Mutations in a nanobody designed against a rubrerythrin domain protein

The target is a rubrerythrin diiron-binding domain-containing protein from Chloroflexota.

Target sequence: MEPLEMAIRMEMEGKAFYRTASEKSTDELGKALFARLAGEEDFHAAKAREIAEFLARGEKPLAIEESLDNGDHIRAIFAEAQKKARSKRRSGTARELDLIKTALEIEEKSRKFYETHGASARTEFERRFFIALSHEERGHYLSLVDYREYLTDPTGWFTRTERHSLDGG

Starting nanobody, numbered sequentially: QVQLVESGGALVQPGGSLRLSCAASGFTVSIAGNRWYRQAPGKEREWVAGMYSVLGIKSYEDSVKGRFTISRDDARNTVYLQMNSLKPEDTAVYYCNVEGFGQYWGQGTQVTVSS

Structure prediction before any mutation:
Amino acid sequence: MEPLEMAIRMEMEGKAFYRTASEKSTDELGKALFARLAGEEDFHAAKAREIAEFLARGEKPLAIEESLDNGDHIRAIFAEAQKKARSKRRSGTARELDLIKTALEIEEKSRKFYETHGASARTEFERRFFIALSHEERGHYLSLVDYREYLTDPTGWFTRTERHSLDGG
Amino acid sequence: QVQLVESGGALVQPGGSLRLSCAASGFTVSIAGNRWYRQAPGKEREWVAGMYSVLGIKSYEDSVKGRFTISRDDARNTVYLQMNSLKPEDTAVYYCNVEGFGQYWGQGTQVTVSS
Repeated sequence: MEPLEMAIRMEMEGKAFYRTASEKSTDELGKALFARLAGEEDFHAAKAREIAEFLARGEKPLAIEESLDNGDHIRAIFAEAQKKARSKRRSGTARELDLIKTALEIEEKSRKFYETHGASARTEFERRFFIALSHEERGHYLSLVDYREYLTDPTGWFTRTERHSLDGG
Repeated sequence: QVQLVESGGALVQPGGSLRLSCAASGFTVSIAGNRWYRQAPGKEREWVAGMYSVLGIKSYEDSVKGRFTISRDDARNTVYLQMNSLKPEDTAVYYCNVEGFGQYWGQGTQVTVSS
């Protein structure tokens, strides 16, 4: 199976998982994060499909500059959502932590897939595309770790977040 | 035109087993996320199992873990749900769901677990 076809399948599976995780989550922050990640996976699959179609016709894909930010935009949105939801703390987080565990596995496998196929890509365009996607998946991973830390130690999370912001980072 | 047709629903005694099938046409199940949902009378539809083959992940709702297994036969373009150690609370209409660029649902198959 061609790497782009596997990428499309992998991204669609990730979309389906994240849509389900959003439905299952009872925490508003989790619902928002998982829904956003589903949208990001959907976008990646559509882009991979577009590229595969150009290559199948013997055409070189046009480089379309993407607003790929290594997941930084998602982390910013998540941090803002956390501020709005902090007054609605709940006792149960076991379901969210279980969903995050599976999500981290998904993101690690996806990142590794893209790193491997970036390193062995036949064209410079495919290499850059897969590397860019591997960075996106790393951003997803870091966002999930950040959410997990929030759920397990919200006081410590706020302290670290405030110190980071004061450091200009 | 995409169609998903579930089959295999039946009346069984507690402790029994059933295998549900979801035959797809107009769509290749191996290129998408495959999921099973169920809906008991008067309740919301709930997710039961998901299969993410490229990612190498199968995931299950807590109450069915160890009893239910999702699987796929690519040659027959069919998704399965093996249900063992059935309980009365498993009584529901079971729906096959496939998600790729679009999302598709079957019409459901009735599973009844009763003495």

All structures described here, and every gain, loss or lack of change in binding, are computed rather than measured.

Round 1. The binder mutations p.Val54Asp in CDR2 and p.Phe101Arg in CDR3 are together predicted to weaken binding greatly. In the starting design, Val54 rests against target Arg9, Met10 and Glu13, while Phe101 lies among target Ile8, Met12, Ala45, Ala46 and Arg49. The variant has no reliable bound structure. Burying charges near these hydrophobic groups is plausibly costly, though neither mutation is tested alone. The starting design remains the running best.

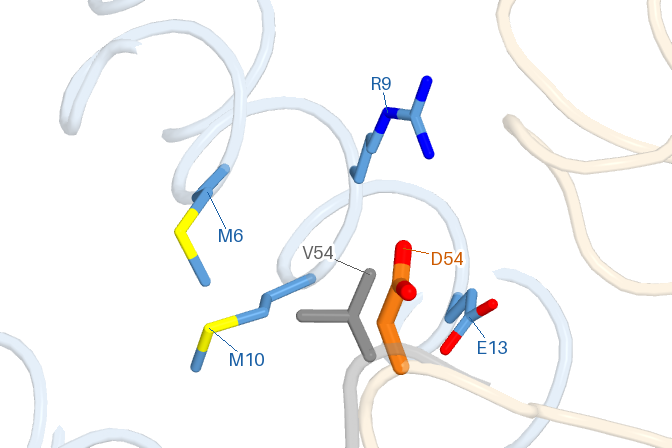
Binder p.Val54Asp with target Met6, Arg9, Met10 and Glu13, showing the old side chain in gray, the new in orange and the target residues in blue. In every panel, a dashed line is a polar contact in that particular model; a bond that most other predictions lack is treated as absent in the text.

Round 2. Pairing p.Gly33Tyr in CDR1 with p.Glu99Phe in CDR3 is predicted to be strongly deleterious. Binder Gly33 grazes target Glu13 and Ala16, and binder Glu99 forms salt bridges with target Lys15 and Arg19. Phenylalanine cannot make those bridges, and tyrosine may not fit in glycine's place, but the variant's placement is too uncertain to tell. Both are discarded.

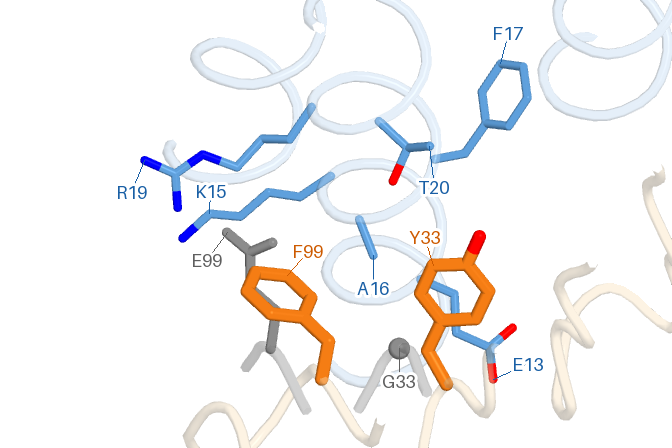
Binder p.Glu99Phe and p.Gly33Tyr with target Glu13, Lys15, Ala16, Phe17, Arg19 and Thr20.

Round 3. With p.Arg35Glu in CDR1 and p.Ile57Pro in CDR2, predicted binding is much weaker. Binder Arg35 sits near the like-charged target Arg19, which makes an acid look attractive, yet it also hydrogen-bonds to target Thr20 and the Ala16 backbone. Binder Ile57 contacts target Glu105 and Ile106. No dependable complex emerges; losing arginine's hydrogen-bond donors or constraining the backbone with proline could each be responsible. Neither mutation is kept.

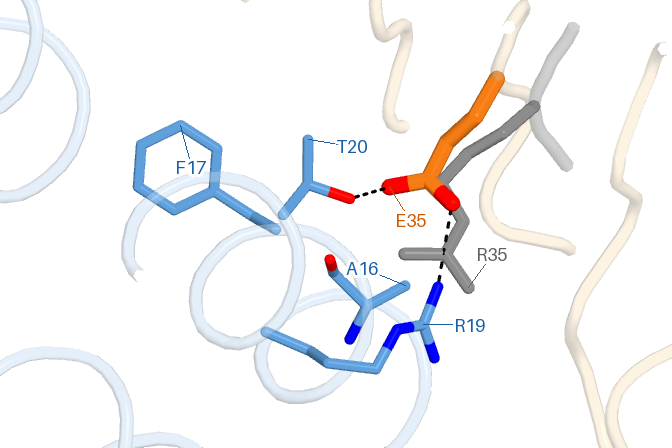
Binder p.Arg35Glu with target Ala16, Phe17, Arg19 and Thr20.

Round 4. The combination of p.Ile57Thr and p.Glu99Asp is predicted to weaken binding sharply. Threonine offers less hydrophobic surface to target Ile106, and aspartate has a shorter reach toward target Lys15 and Arg19. These explanations are inferences, since the new contacts cannot be assigned with confidence. The starting design stands.

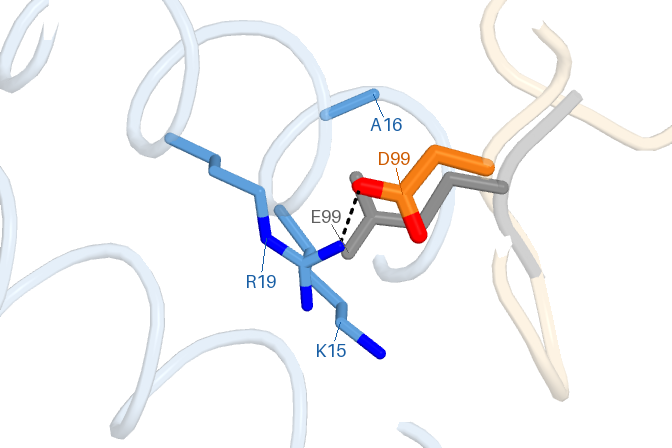
Binder p.Glu99Asp with target Lys15, Ala16 and Arg19.

Round 5. On its own, p.Ile57Leu is predicted to be beneficial. Where isoleucine meets target Glu105 and Ile106, leucine meets Phe17, Thr102 and Ile106. Moving the side chain's branch outward apparently improves the fit to this largely hydrophobic patch, even though a salt bridge between binder framework Lys65 and target Asp98 disappears. The Leu57 variant becomes the running best.

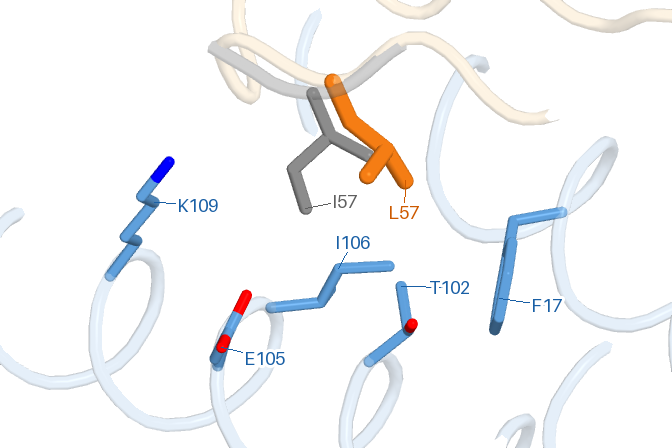
Binder p.Ile57Leu with target Phe17, Thr102, Glu105, Ile106 and Lys109.

Round 6. The adjacent CDR3 mutations p.Gly100Phe and p.Phe101Met make predicted binding far weaker. In the running best, both binder residues hydrogen-bond through their backbones to target Lys15, and the Phe101 ring occupies the patch around target Ile8, Met12 and Ala45. The variant cannot be placed reliably. Added bulk at 100 may disturb the loop, or methionine may fill the ring's site poorly. Both are dropped.

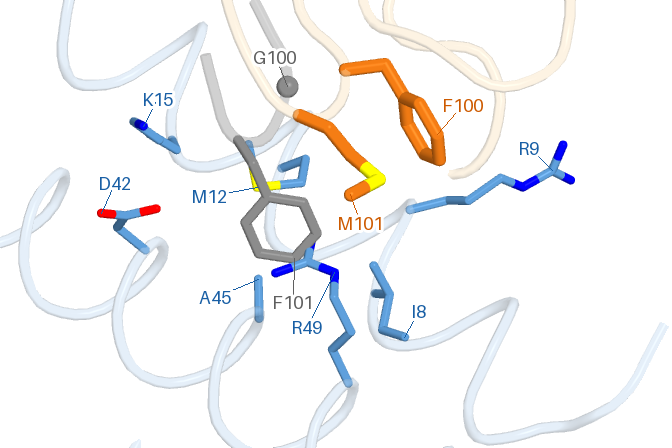
Binder p.Phe101Met and p.Gly100Phe with target Ile8, Arg9, Met12, Lys15, Asp42, Ala45 and Arg49.

Round 7. Introducing p.Ala32Asn in CDR1 with p.Tyr52Trp in CDR2 is predicted to be highly deleterious. Binder Ala32 only brushes target Glu13, whereas Tyr52 lies against target Glu13, Ala16 and Phe17. Both replacements are larger, so crowding is possible, but there is no trustworthy complex to confirm it. The running best is unchanged.

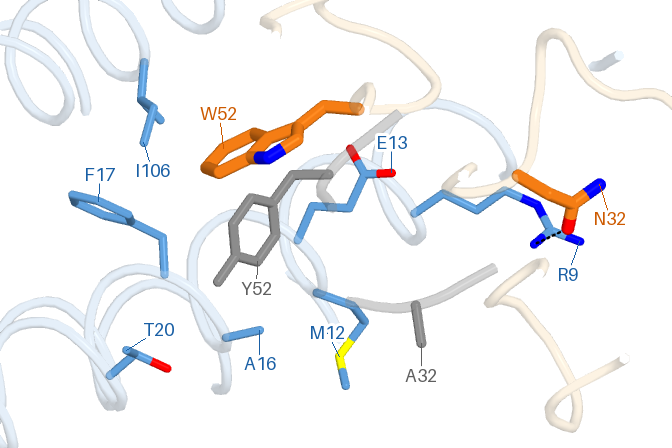
Binder p.Tyr52Trp and p.Ala32Asn with target Arg9, Met12, Glu13, Ala16, Phe17, Thr20 and Ile106.

Round 8. The single mutation p.Tyr52Ser is predicted to weaken binding severely. Although the variant's binding mode is unresolved, serine is probably too small to cover target Glu13, Ala16 and Phe17 as the ring does. Here the loss traces to one position, and binder Tyr52 is retained.

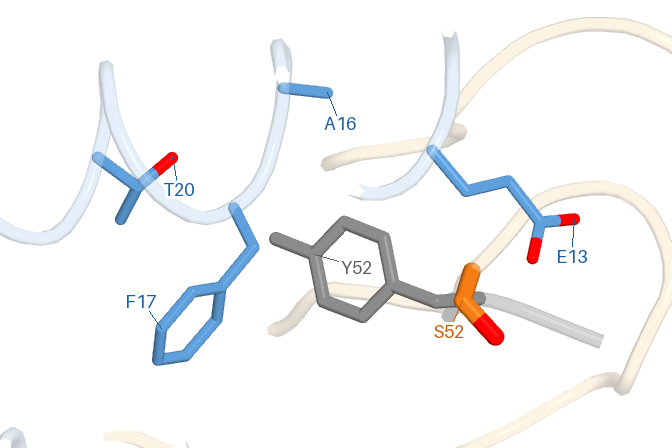
Binder p.Tyr52Ser, laid onto the earlier design's pose, with target Glu13, Ala16, Phe17 and Thr20.

Round 9. When p.Gly33Ala accompanies p.Val54Phe, predicted binding is stronger. Binder Ala33, like glycine, only skims target Glu13 and Ala16. Phe54 keeps valine's contacts with target Met6, Arg9, Met10 and Glu13 and also reaches Met1. An aromatic ring may suit these methionines, but neither mutation can be credited separately. Some packing lapses elsewhere, including binder Leu55 on target Met10 and binder Leu57 on target Ile106. Both mutations join Leu57 in the running best.

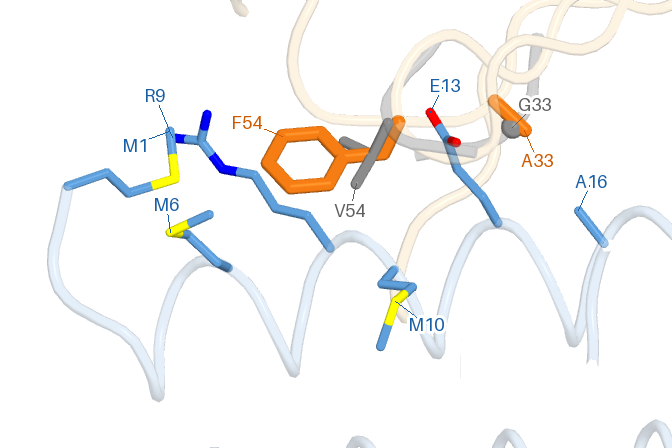
Binder p.Val54Phe and p.Gly33Ala with target Met1, Met6, Arg9, Met10, Glu13 and Ala16.

Round 10. The mutation p.Gly100Ser is predicted to be roughly neutral. The hydrogen bond to target Lys15 comes from the binder's backbone and survives, which suggests that a small side chain is tolerated here. The running best keeps glycine.

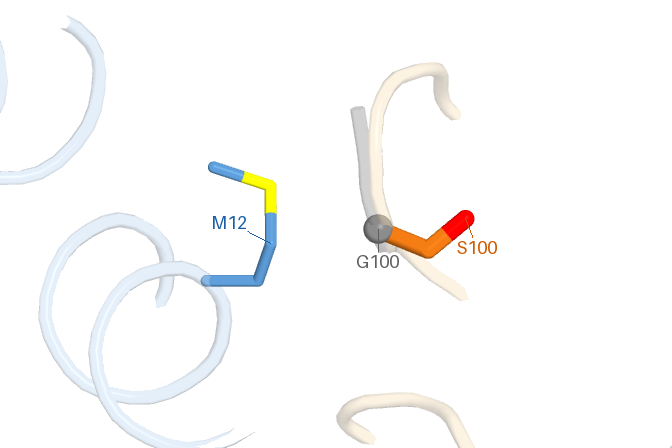
Binder p.Gly100Ser with target Met12.

Round 11. Together, p.Ile31Trp in CDR1 and p.Ser53Asn in CDR2 leave predicted binding about the same. Binder residue 31 still leans on target Arg9, and residue 53 retains its backbone hydrogen bond to target Glu13. Binder Leu55 and Leu57 regain their lost packing, while CDR3 loses its backbone hydrogen bonds to target Lys15, changes that may cancel. Neither mutation is carried forward.

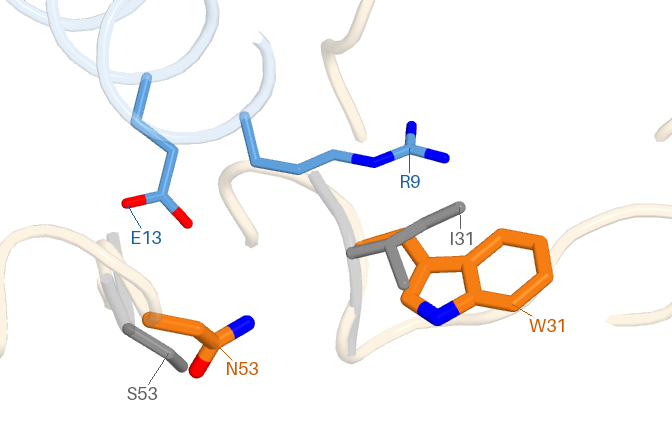
Binder p.Ile31Trp and p.Ser53Asn with target Arg9 and Glu13.

Round 12. Tested alone, p.Glu99Asp is predicted to weaken binding. Binder Glu99 forms salt bridges with target Lys15 and Arg19, but aspartate keeps only the Arg19 bridge and stops packing against either side chain. The backbone hydrogen bond from binder Phe101 to target Lys15 also goes. Since the charge is unchanged, glutamate's extra methylene appears to matter, and Glu99 stays.

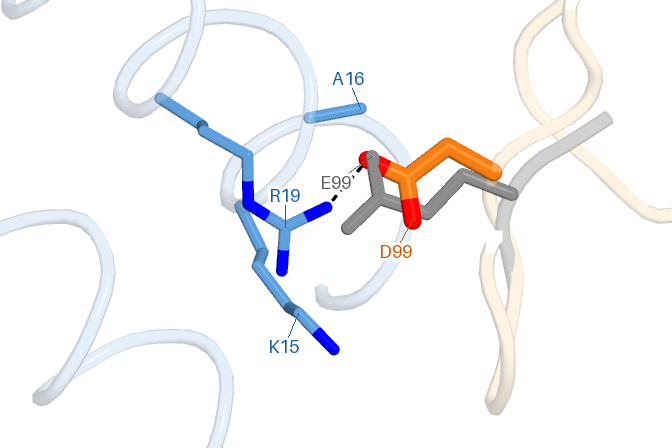
Binder p.Glu99Asp with target Lys15, Ala16 and Arg19.

Round 13. Combining p.Ala32Gly with the reversion p.Phe54Val is predicted to strengthen binding. Binder residue 32 remains at the fringe of target Glu13. Val54 gives up target Met1, Met6 and Arg9 but holds Met10 and Glu13. Binder Ala33, Leu55 and Leu57 now settle against target Glu13, Met10 and Ile106, respectively, although other contacts lapse, including that of Leu57 with target Phe17. The smaller residues may let the loops seat differently; their individual contributions are unknown. This variant becomes the running best.

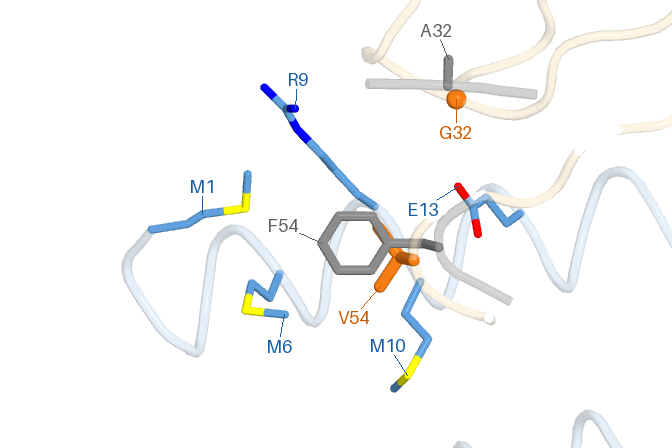
Binder p.Phe54Val and p.Ala32Gly with target Met1, Met6, Arg9, Met10 and Glu13.

Round 14. The reversion p.Ala33Gly is predicted to be essentially neutral. Removing the methyl group loosens contact with target Glu13, but binder Tyr37 gains a hydrogen bond to target Glu23 and binder Leu57 recovers target Phe17, perhaps in compensation. Ala33 is kept, though it seems dispensable in this background.

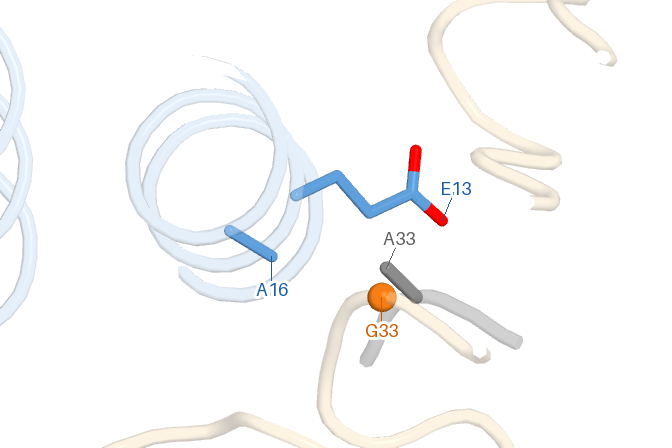
Binder p.Ala33Gly with target Glu13 and Ala16.

Round 15. With p.Val54Pro and p.Leu55Phe in CDR2, predicted binding is much weaker. Proline has no amide hydrogen, and the backbone hydrogen bond from position 54 to target Glu13 is lost. Phe55 lies against target Lys109 instead of Ile106 and loses the backbone hydrogen bond to Lys109. The binder also shifts on the target. Either mutation could be responsible, and both are rejected.

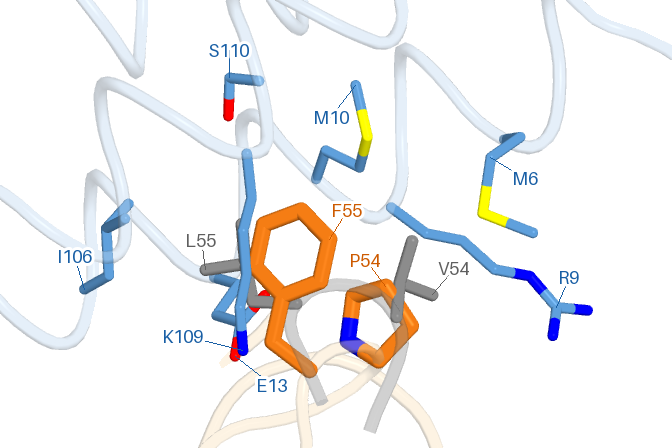
Binder p.Leu55Phe and p.Val54Pro with target Met6, Arg9, Met10, Glu13, Ile106, Lys109 and Ser110.

The overall best design comes from round 13 and differs from the start by p.Ala32Gly, p.Gly33Ala and p.Ile57Leu. Its predicted binding is far stronger than the starting design's, and its interface is modelled with confidence.

Final sequence: QVQLVESGGALVQPGGSLRLSCAASGFTVSIGANRWYRQAPGKEREWVAGMYSVLGLKSYEDSVKGRFTISRDDARNTVYLQMNSLKPEDTAVYYCNVEGFGQYWGQGTQVTVSS

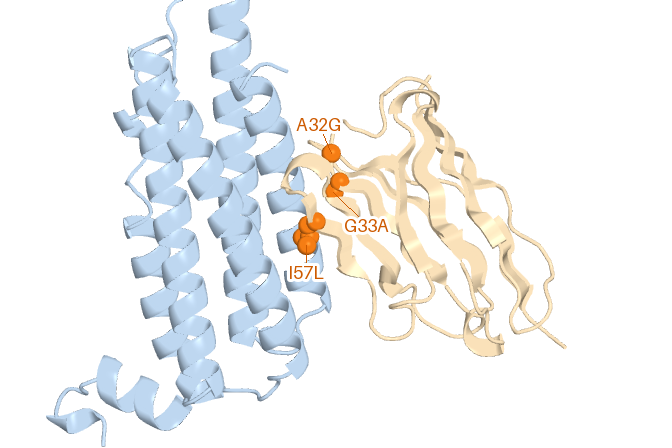
The whole final complex, with the target pale blue, the binder pale orange and the side chains that differ from the start as orange spheres.

The predictions favor a binder that grips this helical surface mainly through CDR2 and CDR3. In CDR2, that means tyrosine at 52, a backbone at 53 to 55 able to hydrogen-bond with target Glu13, and hydrophobic side chains at 54, 55 and 57 facing target Met10 and Ile106. Valine and phenylalanine both appear at 54 in improved designs, while leucine is preferred to isoleucine at 57. In CDR3, glutamate is preferred to aspartate at 99, beside target Lys15 and Arg19, and Phe101 covers the patch around target Ile8 and Met12. The favored designs also keep small residues at binder positions 32, 33 and 100, with Arg35 hydrogen-bonding to target Thr20.

The clearest changes to avoid are shrinking binder Tyr52 to serine and shortening Glu99. Charges at 54 or 101, proline at 54 or 57, and bulky residues at 33 or 100 also accompany large predicted losses, although that evidence comes only from paired mutations.